# Substitutions in a nanobody designed against a Drosophilinae SCP domain-containing protein

The target is an SCP domain-containing protein from Drosophilinae.

Target sequence: MPTKQQSIPSTHARTPGPRGQDTKDNNERFLKEVFVATNKYRAMHGCPALTINNELNKLAQDWANHLRDKNAMSHRPNPKYGENIFLSGGMDVTGDLPVEMWYREIISYNFDKSDFTPTSGHFTQLIWKSCKEMGSGVARK

Starting nanobody, numbered sequentially along the chain: QVQLQESGGGLVQPGGSLRLSCAASGSISSVKYLGWYRQPPGKQREWVATINKKSKTAYADSVKGRFAISRDNAKNTVYLQMNDLKPEDTAVYYCNALPGYIASWGQGTQVTVSS

Predicted complex (target, then binder):
């Protein structure tokens, strides 16, 4: 059973207007929304709330910047931590939306085995009971 | 990047039915999760239904038993059959595709349930 700290990085495509601008305030609001939504779904499953880890924030933000600069969507190679990534185009989204979309993979999760599967990997990362900390990042074009 | 276009919305009386369609510009056969979300007037977007690659489905409690999501991979289309519609179902309905970690959204189709 994995017991390591996990990073839940998030990448968000830009939107027009003040909410979607790549500013410190807009990014902090988005990431707070990611954090709040993550702990909401964990509580529904009896998982301990995660706390923020600034080193995980740095790792998540670095990868979000990498994905934006490369116009790519791929996981960090050789990851030390669990990782969820997300891209949205054509619509401004709040930070709770990527979390909700990851959560809805629950329909593929096999609770009898309680393990990671390719069809429910985002859901498994969200509710992994031994996970204690998270970090997140957002980059906009 | 898959483009999505919703259709089939309209005005319907309570108790009526509508079938929404979501046409994709490319193949959906490899898309792990397809779904419908809705945004009621003045409210946040909320989840309605999800279907995975093996056609396993899940629904929000408020629509369970009344709505049915399906996918036709040959037509690259996702459907939402909505029966026994209620005024609370009034919303703009959006389909989406989540092929792993990239969300694609349509422009939405308006459903209005009013007597």
């Amino acid at each position: 059973m994995p017991t390591k700290q996990q990073s839940i990085p998030s990448t968000h495509a830009r939107t027009p207007g003040p909410r979607g601008q790549d500013t410190k305030d807009n990014n902090e609001r988005f990431l707070k929304e990611v954090f709040v939504a993550t702990n909401k779904y964990r509580a529904m499953h009896g998982c301990p709330a995660l706390t923020i880890n600034n080193e995980l924030n740095k790792l998540a933000q670095d990868w979000a910047n990498h994905l934006r600069d490369k116009n790519a969507m791929s996981h960090r190679p050789n990851p030390k931590y669990g990782e969820n990534i997300f891209l949205s185009g054509g619509m401004d989204v709040t930070g709770d939306l990527p979390v909700e979309m990851w959560y809805r993979e629950i329909i593929s999760y096999n609770f009898d085995k309680s393990d990671f599967t390719p069809t429910s990997g985002h859901f498994t990362q969200l509710i992994w009971k031994s996970c204690k900390e998270m970090g997140s990042g957002v980059a906009r074009k | 990047q898959v483009q999505l276009q919703e259709s089939g919305g309209g005005l319907v009386q309570p108790g009526g039915s509508l079938r929404l369609s979501c046409a994709a510009s490319g193949s959906i056969s490899s898309v792990k999760y397809l779904g419908w979300y809705r945004q009621p007037p003045g409210k946040q977007r909320e989840w309605v239904a999800t279907i995975n690659k093996k056609s396993k489905t899940a629904y929000a409690d408020s629509v369970k038993g009344r709505f049915a999501i399906s996918r036709d991979n040959a037509k690259n289309t996702v459907y939402l059959q909505m029966n026994d519609l209620k005024p609370e179902d009034t919303a703009v309905y959006y389909c989406n595709a989540l092929p792993g970690y990239i969300a694609s959204w349509g422009q939405g189709t308006q459903v209005t349930v009013s007597s």

All structures and substitution effects described here come from computation, and none has been measured experimentally.

## Mutant 1

Under tyrosine 33 to lysine in CDR1 and tyrosine 101 to arginine in CDR3, predicted binding to the target is worse. Both substitutions exchange an aromatic ring for a flexible, positively charged side chain. Neither the starting design nor the mutant can be placed reliably on the target, so contacts offer no explanation. The starting design remains the parent.

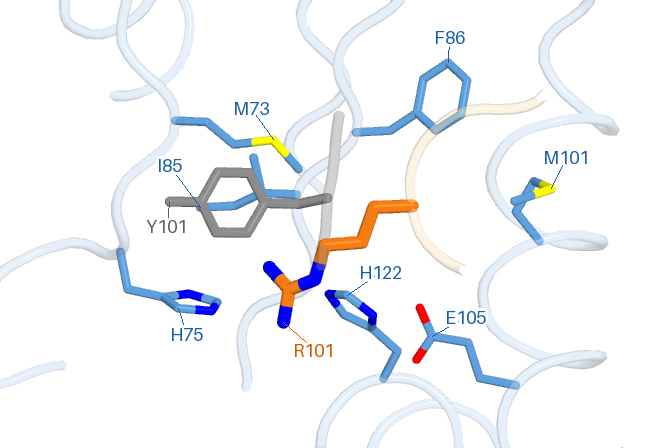
Tyrosine 101 to arginine near target Met73, His75, Ile85 and His122, with the old side chain in gray, the new one in orange and target residues in blue. The close-ups each come from a single predicted structure, whose polar contacts are dashed; only those that persist from model to model count as bonds in the text.

## Mutant 2

With alanine 58 to leucine in CDR2, interaction with the target is predicted to be favoured. The binder now adopts a credible pose, in which Leu58 rests against target Ile107. The longer aliphatic side chain probably supplies a hydrophobic contact beyond the reach of alanine's methyl group. This mutant becomes the parent.

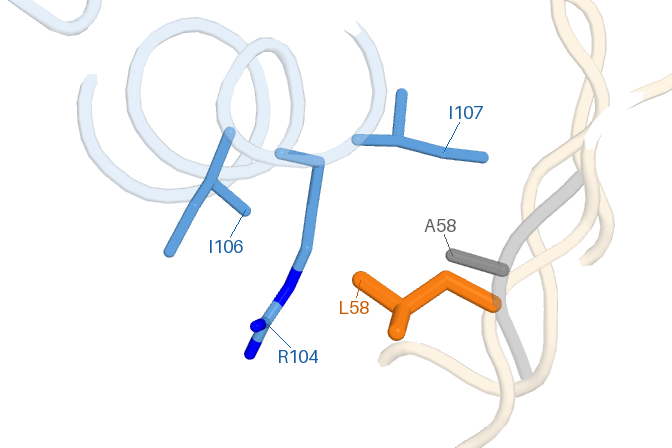
Alanine 58 to leucine beside target Arg104, Ile106 and Ile107.

## Mutant 3

Relative to the parent, leucine 58 to isoleucine in CDR2 and serine 104 to glycine in CDR3 weaken the predicted association. In the parent, Leu58 contacts target Ile107 and Ser104 only grazes target Gly89, whereas the mutant has no dependable pose. Isoleucine branches closer to the backbone and glycine makes the loop more flexible, so either could be responsible. Neither is kept.

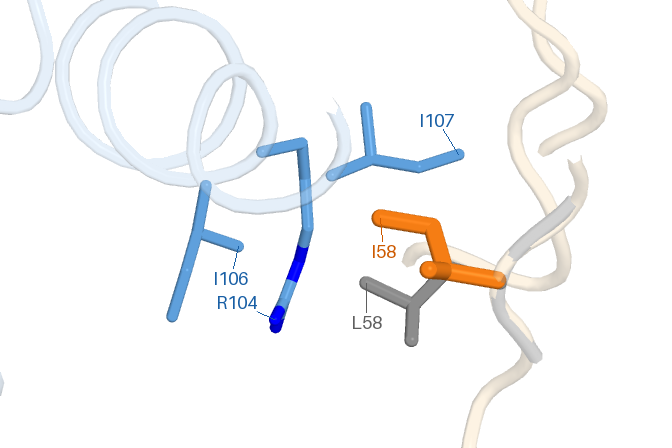
Leucine 58 to isoleucine, overlaid on the parent's pose, with target Arg104, Ile106 and Ile107.

## Mutant 4

With alanine 103 to valine in CDR3, the modelled hold of the binder on the target tightens. Ala103 lies against target Phe86 and Met101 and forms backbone hydrogen bonds with Leu87 and Gly89 of a target strand. Val103 preserves these interactions and also reaches target Ser88, although binder Trp105 loses touch with target Met101. Valine's β-branched side chain favours an extended backbone, so it plausibly supports the strand pairing while filling more space. Val103 is carried forward.

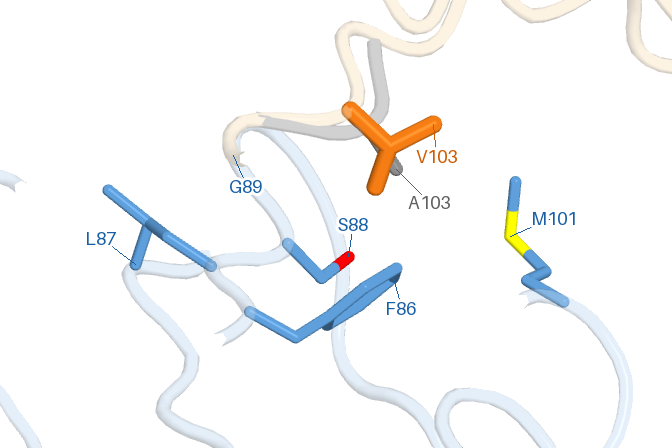
Alanine 103 to valine against target Phe86, Leu87, Ser88, Gly89 and Met101.

## Mutant 5

With tyrosine 101 to leucine in CDR3, the predicted affinity of the binder falls. Tyr101 contacts target Met73, His75, Ile85 and His122, and hydrogen bonds to His75. Leu101 retains only the Met73 contact and the backbone pairing with target Leu87. This partly polar site appears to need more than hydrophobicity, since leucine lacks both the reach of the ring and its hydroxyl. The parent keeps Tyr101.

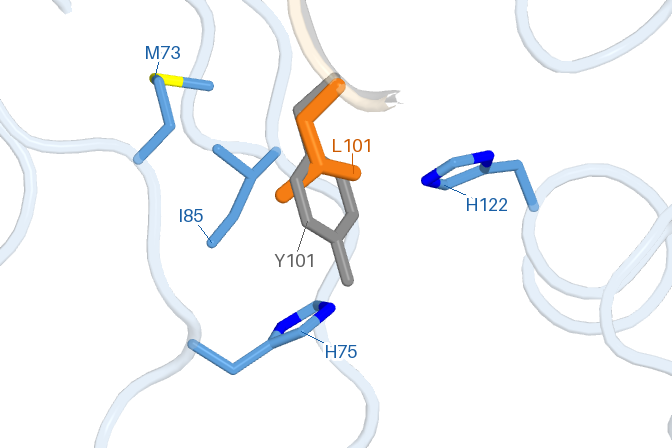
Tyrosine 101 to leucine among target Met73, His75, Ile85 and His122.

## Mutant 6

Under leucine 98 to tyrosine and valine 103 to leucine, both in CDR3, computed binding is worse. Tyr98 adds target Phe86 to the Met101 contact made by Leu98. Leu103 keeps its backbone hydrogen bonds and its contacts with target Phe86 and Met101, but trades Ser88 for Leu97. Elsewhere, binder Lys56 separates from target Ile107, and binder Tyr101 no longer lies against target His75. Enlarging both side chains on the same patch may shift the binder, although their effects cannot be separated here. The parent is unchanged.

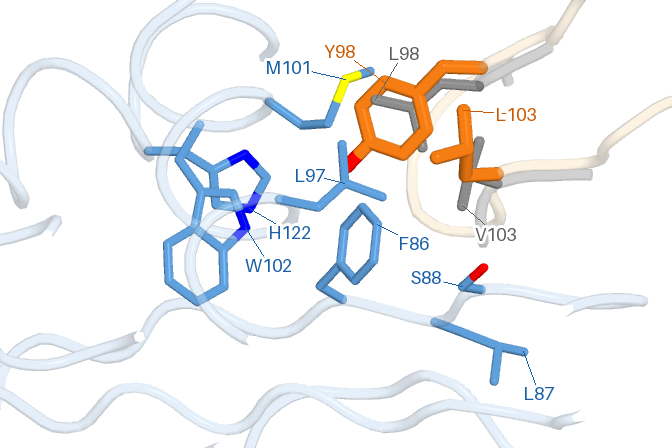
Valine 103 to leucine and leucine 98 to tyrosine near target Phe86, Ser88, Leu97 and Met101.

## Mutant 7

In the mutant combining lysine 56 to leucine in CDR2 with leucine 98 to tyrosine in CDR3, interaction with the target is expected to be favoured. Lys56 contacts target Ile107, while Leu56 covers both Ile107 and Phe111, placing an uncharged side chain on a hydrophobic patch. Tyr98 again spans target Phe86 and Met101, good partners for an aromatic ring. Its compatibility with Val103 suggests that Leu103 was the liability in mutant 6, though Leu56 could be masking a cost. Both substitutions enter the parent.

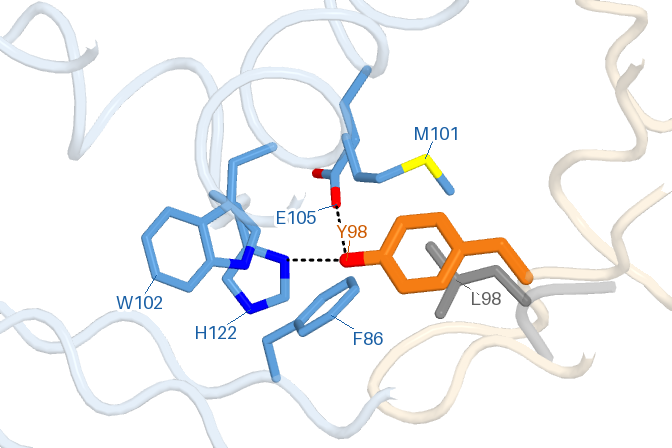
Leucine 98 to tyrosine near target Phe86, Met101, Glu105 and His122.

## Mutant 8

Relative to the parent, leucine 56 to lysine and leucine 58 to valine, both in CDR2, leave the predicted association about the same. The restored Lys56 loses target Phe111 and only brushes Ile107, while Val58 maintains the Ile107 contact of Leu58. Unless valine compensates, Leu56 contributes little, which points tentatively to Tyr98 as the main gain in mutant 7. The tolerance of valine also makes β-branching at position 58 a less likely explanation for mutant 3. The parent retains both leucines.

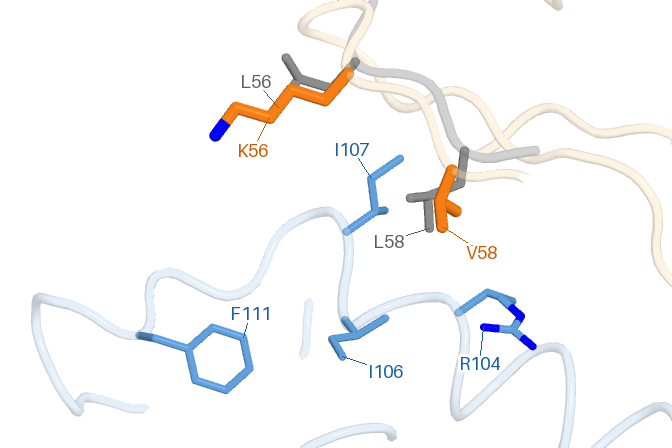
Leucine 58 to valine and leucine 56 to lysine near target Ile107 and Phe111.

## Mutant 9

With valine 103 to glycine in CDR3, the modelled hold on the target loosens sharply. Val103 contacts target Phe86, Ser88 and Met101 while pairing with the backbone of Leu87 and Gly89, but the mutant cannot be positioned with confidence. Glycine can in principle form the same hydrogen bonds, so the likely causes are lost packing and a more mobile backbone. The preference for valine over both alanine and glycine fits this reading. Val103 stays.

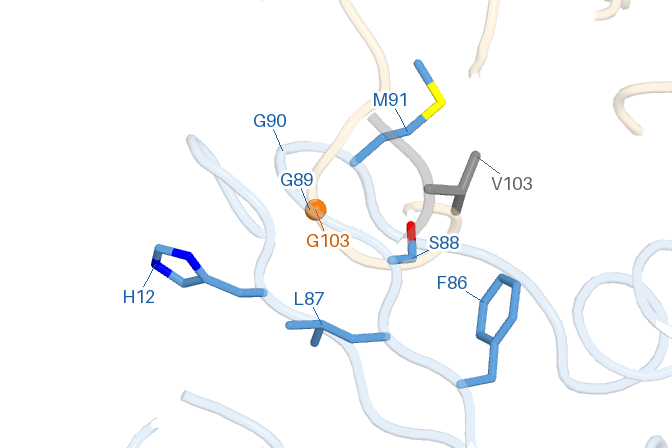
Valine 103 to glycine, overlaid on the parent's pose, with target Phe86, Leu87, Ser88 and Gly89.

## Mutant 10

With leucine 58 to tryptophan in CDR2, the predicted affinity falls steeply. Trp58 keeps the contact with target Ile107 and extends to Ser108 and Phe111. However, binder Tyr33 loses its contact with target Ile107, and both Tyr33 and binder Asn52 lose their hydrogen bonds to target Ser108. The bulky indole appears to displace its neighbours, so a residue that touches more of the target can still degrade the interface. Leu58 is retained.

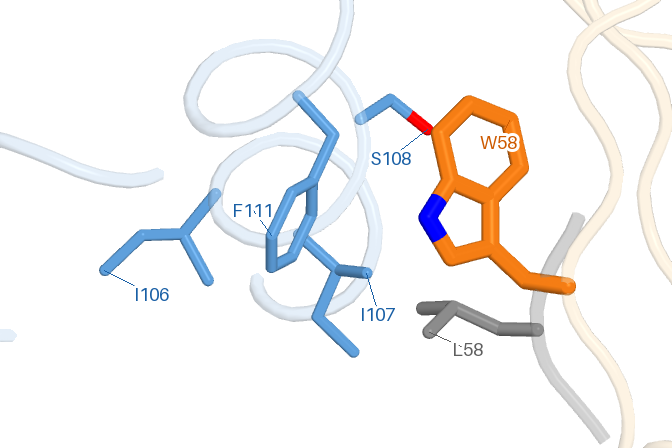
Leucine 58 to tryptophan against target Ile107, Ser108 and Phe111.

## Mutant 11

Under tyrosine 98 to phenylalanine and isoleucine 102 to tryptophan, both in CDR3, predicted binding is essentially unaffected. Phe98 reproduces the contacts of Tyr98 with target Phe86 and Met101, suggesting that the ring matters more than the hydroxyl in this parent. Ile102 touches target Met73 and Leu87, whereas the larger Trp102 touches only Leu87. Opposing effects could be cancelling, but the pair offers no net advantage and is not adopted.

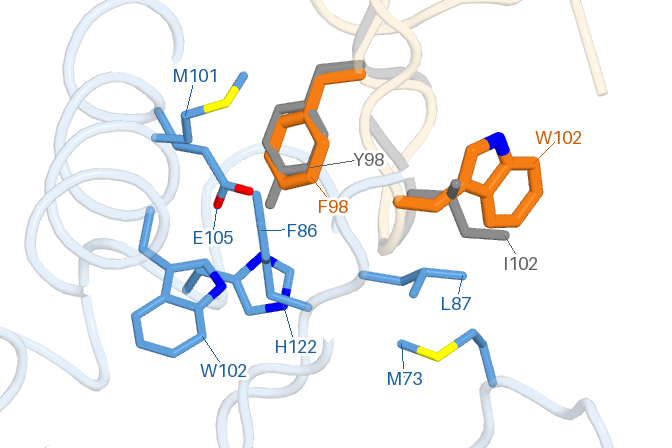
Tyrosine 98 to phenylalanine and isoleucine 102 to tryptophan near target Met73, Phe86, Leu87 and Met101.

## Mutant 12

With glycine 100 to asparagine and tyrosine 101 to isoleucine, both in CDR3, interaction with the target is predicted to be disfavoured. Gly100 lightly touches target Glu105 and His122, and Asn100 only His122. Ile101 keeps target Met73, Ile85 and the backbone bond to Leu87 and gains Phe86, but gives up His122 and the hydrogen bond to His75. Binder Trp105 also leaves target Val93. As in mutant 5, an aliphatic residue at position 101 seems unable to engage the histidines, although Asn100 may share the cost. The parent stands.

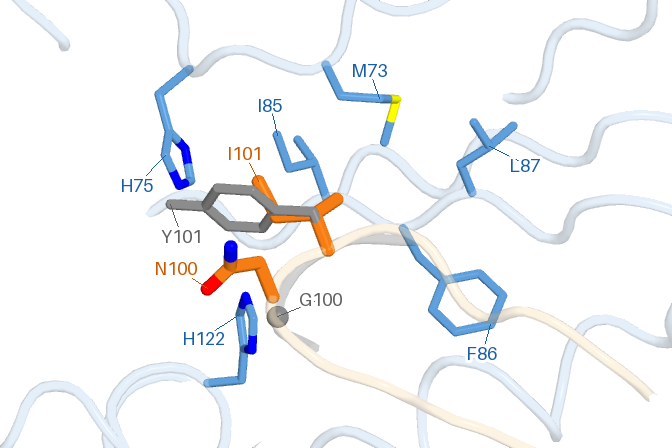
Tyrosine 101 to isoleucine and glycine 100 to asparagine near target Met73, His75, Ile85, Phe86 and His122.

## Mutant 13

Relative to the parent, tyrosine 98 to isoleucine and tyrosine 101 to histidine, both in CDR3, weaken the computed association. Ile98 keeps target Met101 but loses Phe86. His101 lies against target Met73, His75 and Ile85 and retains the backbone pairing with Leu87, but its side chain hydrogen bonds to His122 instead of His75. Binder Trp105 exchanges target Val93 for Met101. Because histidine preserves much of the tyrosine's role, the missing ring at position 98 may account for part of the loss, though neither substitution is isolated. Both tyrosines remain.

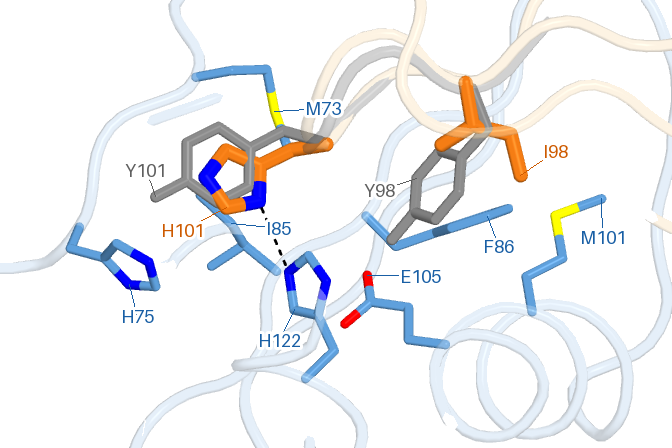
Tyrosine 101 to histidine and tyrosine 98 to isoleucine near target His75, Phe86, Met101 and His122.

## Mutant 14

With tyrosine 98 to threonine and tyrosine 101 to arginine, both in CDR3, the predicted hold on the target loosens greatly. No reliable pose remains. Threonine is probably too short to bridge target Phe86 and Met101 as Tyr98 does, and arginine brings a charge to the site that Tyr101 occupies among target Met73, Ile85 and His122. Removing both rings plausibly leaves CDR3 poorly anchored. Neither substitution is carried forward.

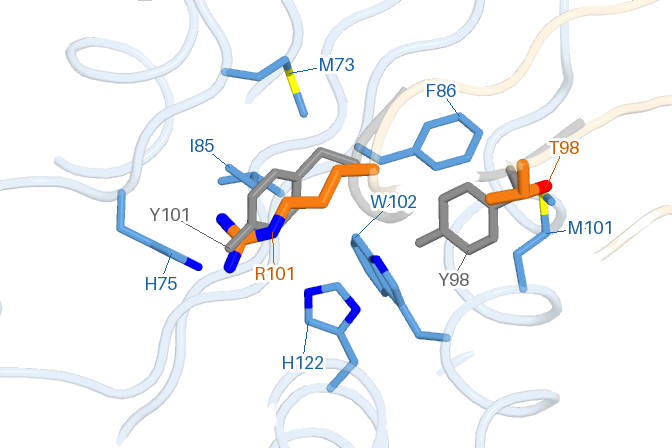
Tyrosine 101 to arginine and tyrosine 98 to threonine near target Met73, Ile85, Phe86, Met101 and His122.

## Mutant 15

With tyrosine 33 to leucine in CDR1 and proline 99 to aspartate in CDR3, the predicted affinity rises. Tyr33 contacts target Glu105, Ile107 and Ser108 and hydrogen bonds to Ser108, whereas Leu33 lies against target Arg104. Neither Pro99 nor Asp99 touches the target consistently. Binder Lys32 gains a salt bridge with target Glu105, and binder Tyr98 now also contacts that glutamate, while binder Tyr101 loses its hydrogen bond to target His75. The smaller leucine may open access to Glu105, or replacing proline may let CDR3 settle differently, so neither can be credited alone. Both are retained.

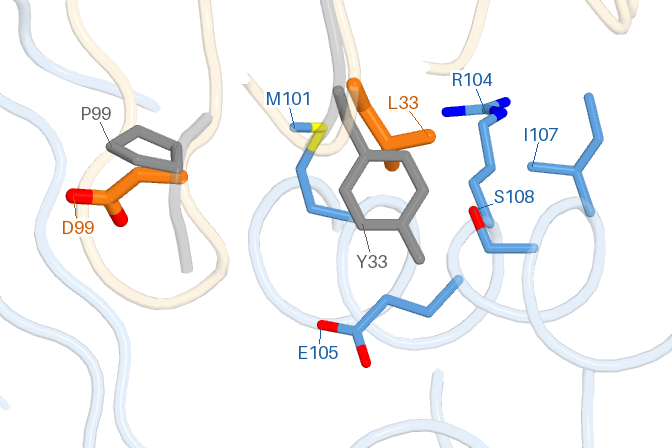
Tyrosine 33 to leucine and proline 99 to aspartate, with target Arg104, Glu105, Ile107 and Ser108.

## Final design and preferences of the target

Mutant 15 is the best design overall, carrying Leu33, Leu56, Leu58, Tyr98, Asp99 and Val103. Its predicted binding is far better than that of the starting design, and its interface is modelled with moderate confidence.

Final sequence: QVQLQESGGGLVQPGGSLRLSCAASGSISSVKLLGWYRQPPGKQREWVATINKKSLTLYADSVKGRFAISRDNAKNTVYLQMNDLKPEDTAVYYCNAYDGYIVSWGQGTQVTVSS

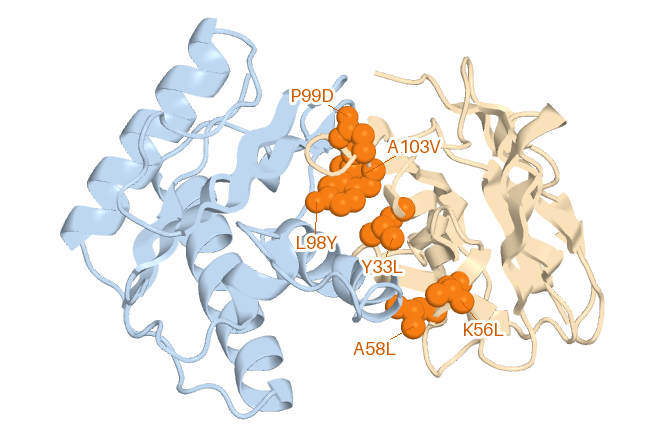
The final complex, with the target in pale blue, the binder in pale orange and side chains that differ from the start as orange spheres.

The predictions favour a CDR3 that pairs its backbone with target Leu87 and Gly89 through binder positions 101 and 103. Position 103 is best served by a compact, branched valine against target Phe86 and Ser88. Position 101 prefers tyrosine, which spans target Met73, Ile85 and His122, and position 98 appears to suit an aromatic ring over target Phe86 and Met101. Binder Ile102 adds hydrophobic contact with target Met73 and Leu87.

Along the target's helical surface, the final model pairs binder Lys32 and Tyr98 with Glu105, Leu33 with Arg104, Asn52 with Ser108 and Leu56 with Phe111. A medium-sized aliphatic residue is favoured at position 58, although Leu58 no longer contacts the target in the final model. Framework residues, none of them varied, complete the interface: binder Tyr37 and Trp47 meet target Arg104, while binder Arg45, Tyr94 and Trp105 gather around target Met91.

The predictions argue most strongly against glycine at binder position 103, tryptophan at 58, and replacing Tyr98 and Tyr101 together with threonine and arginine. Aliphatic residues at 101 are also disfavoured, as, less certainly, is leucine at 103.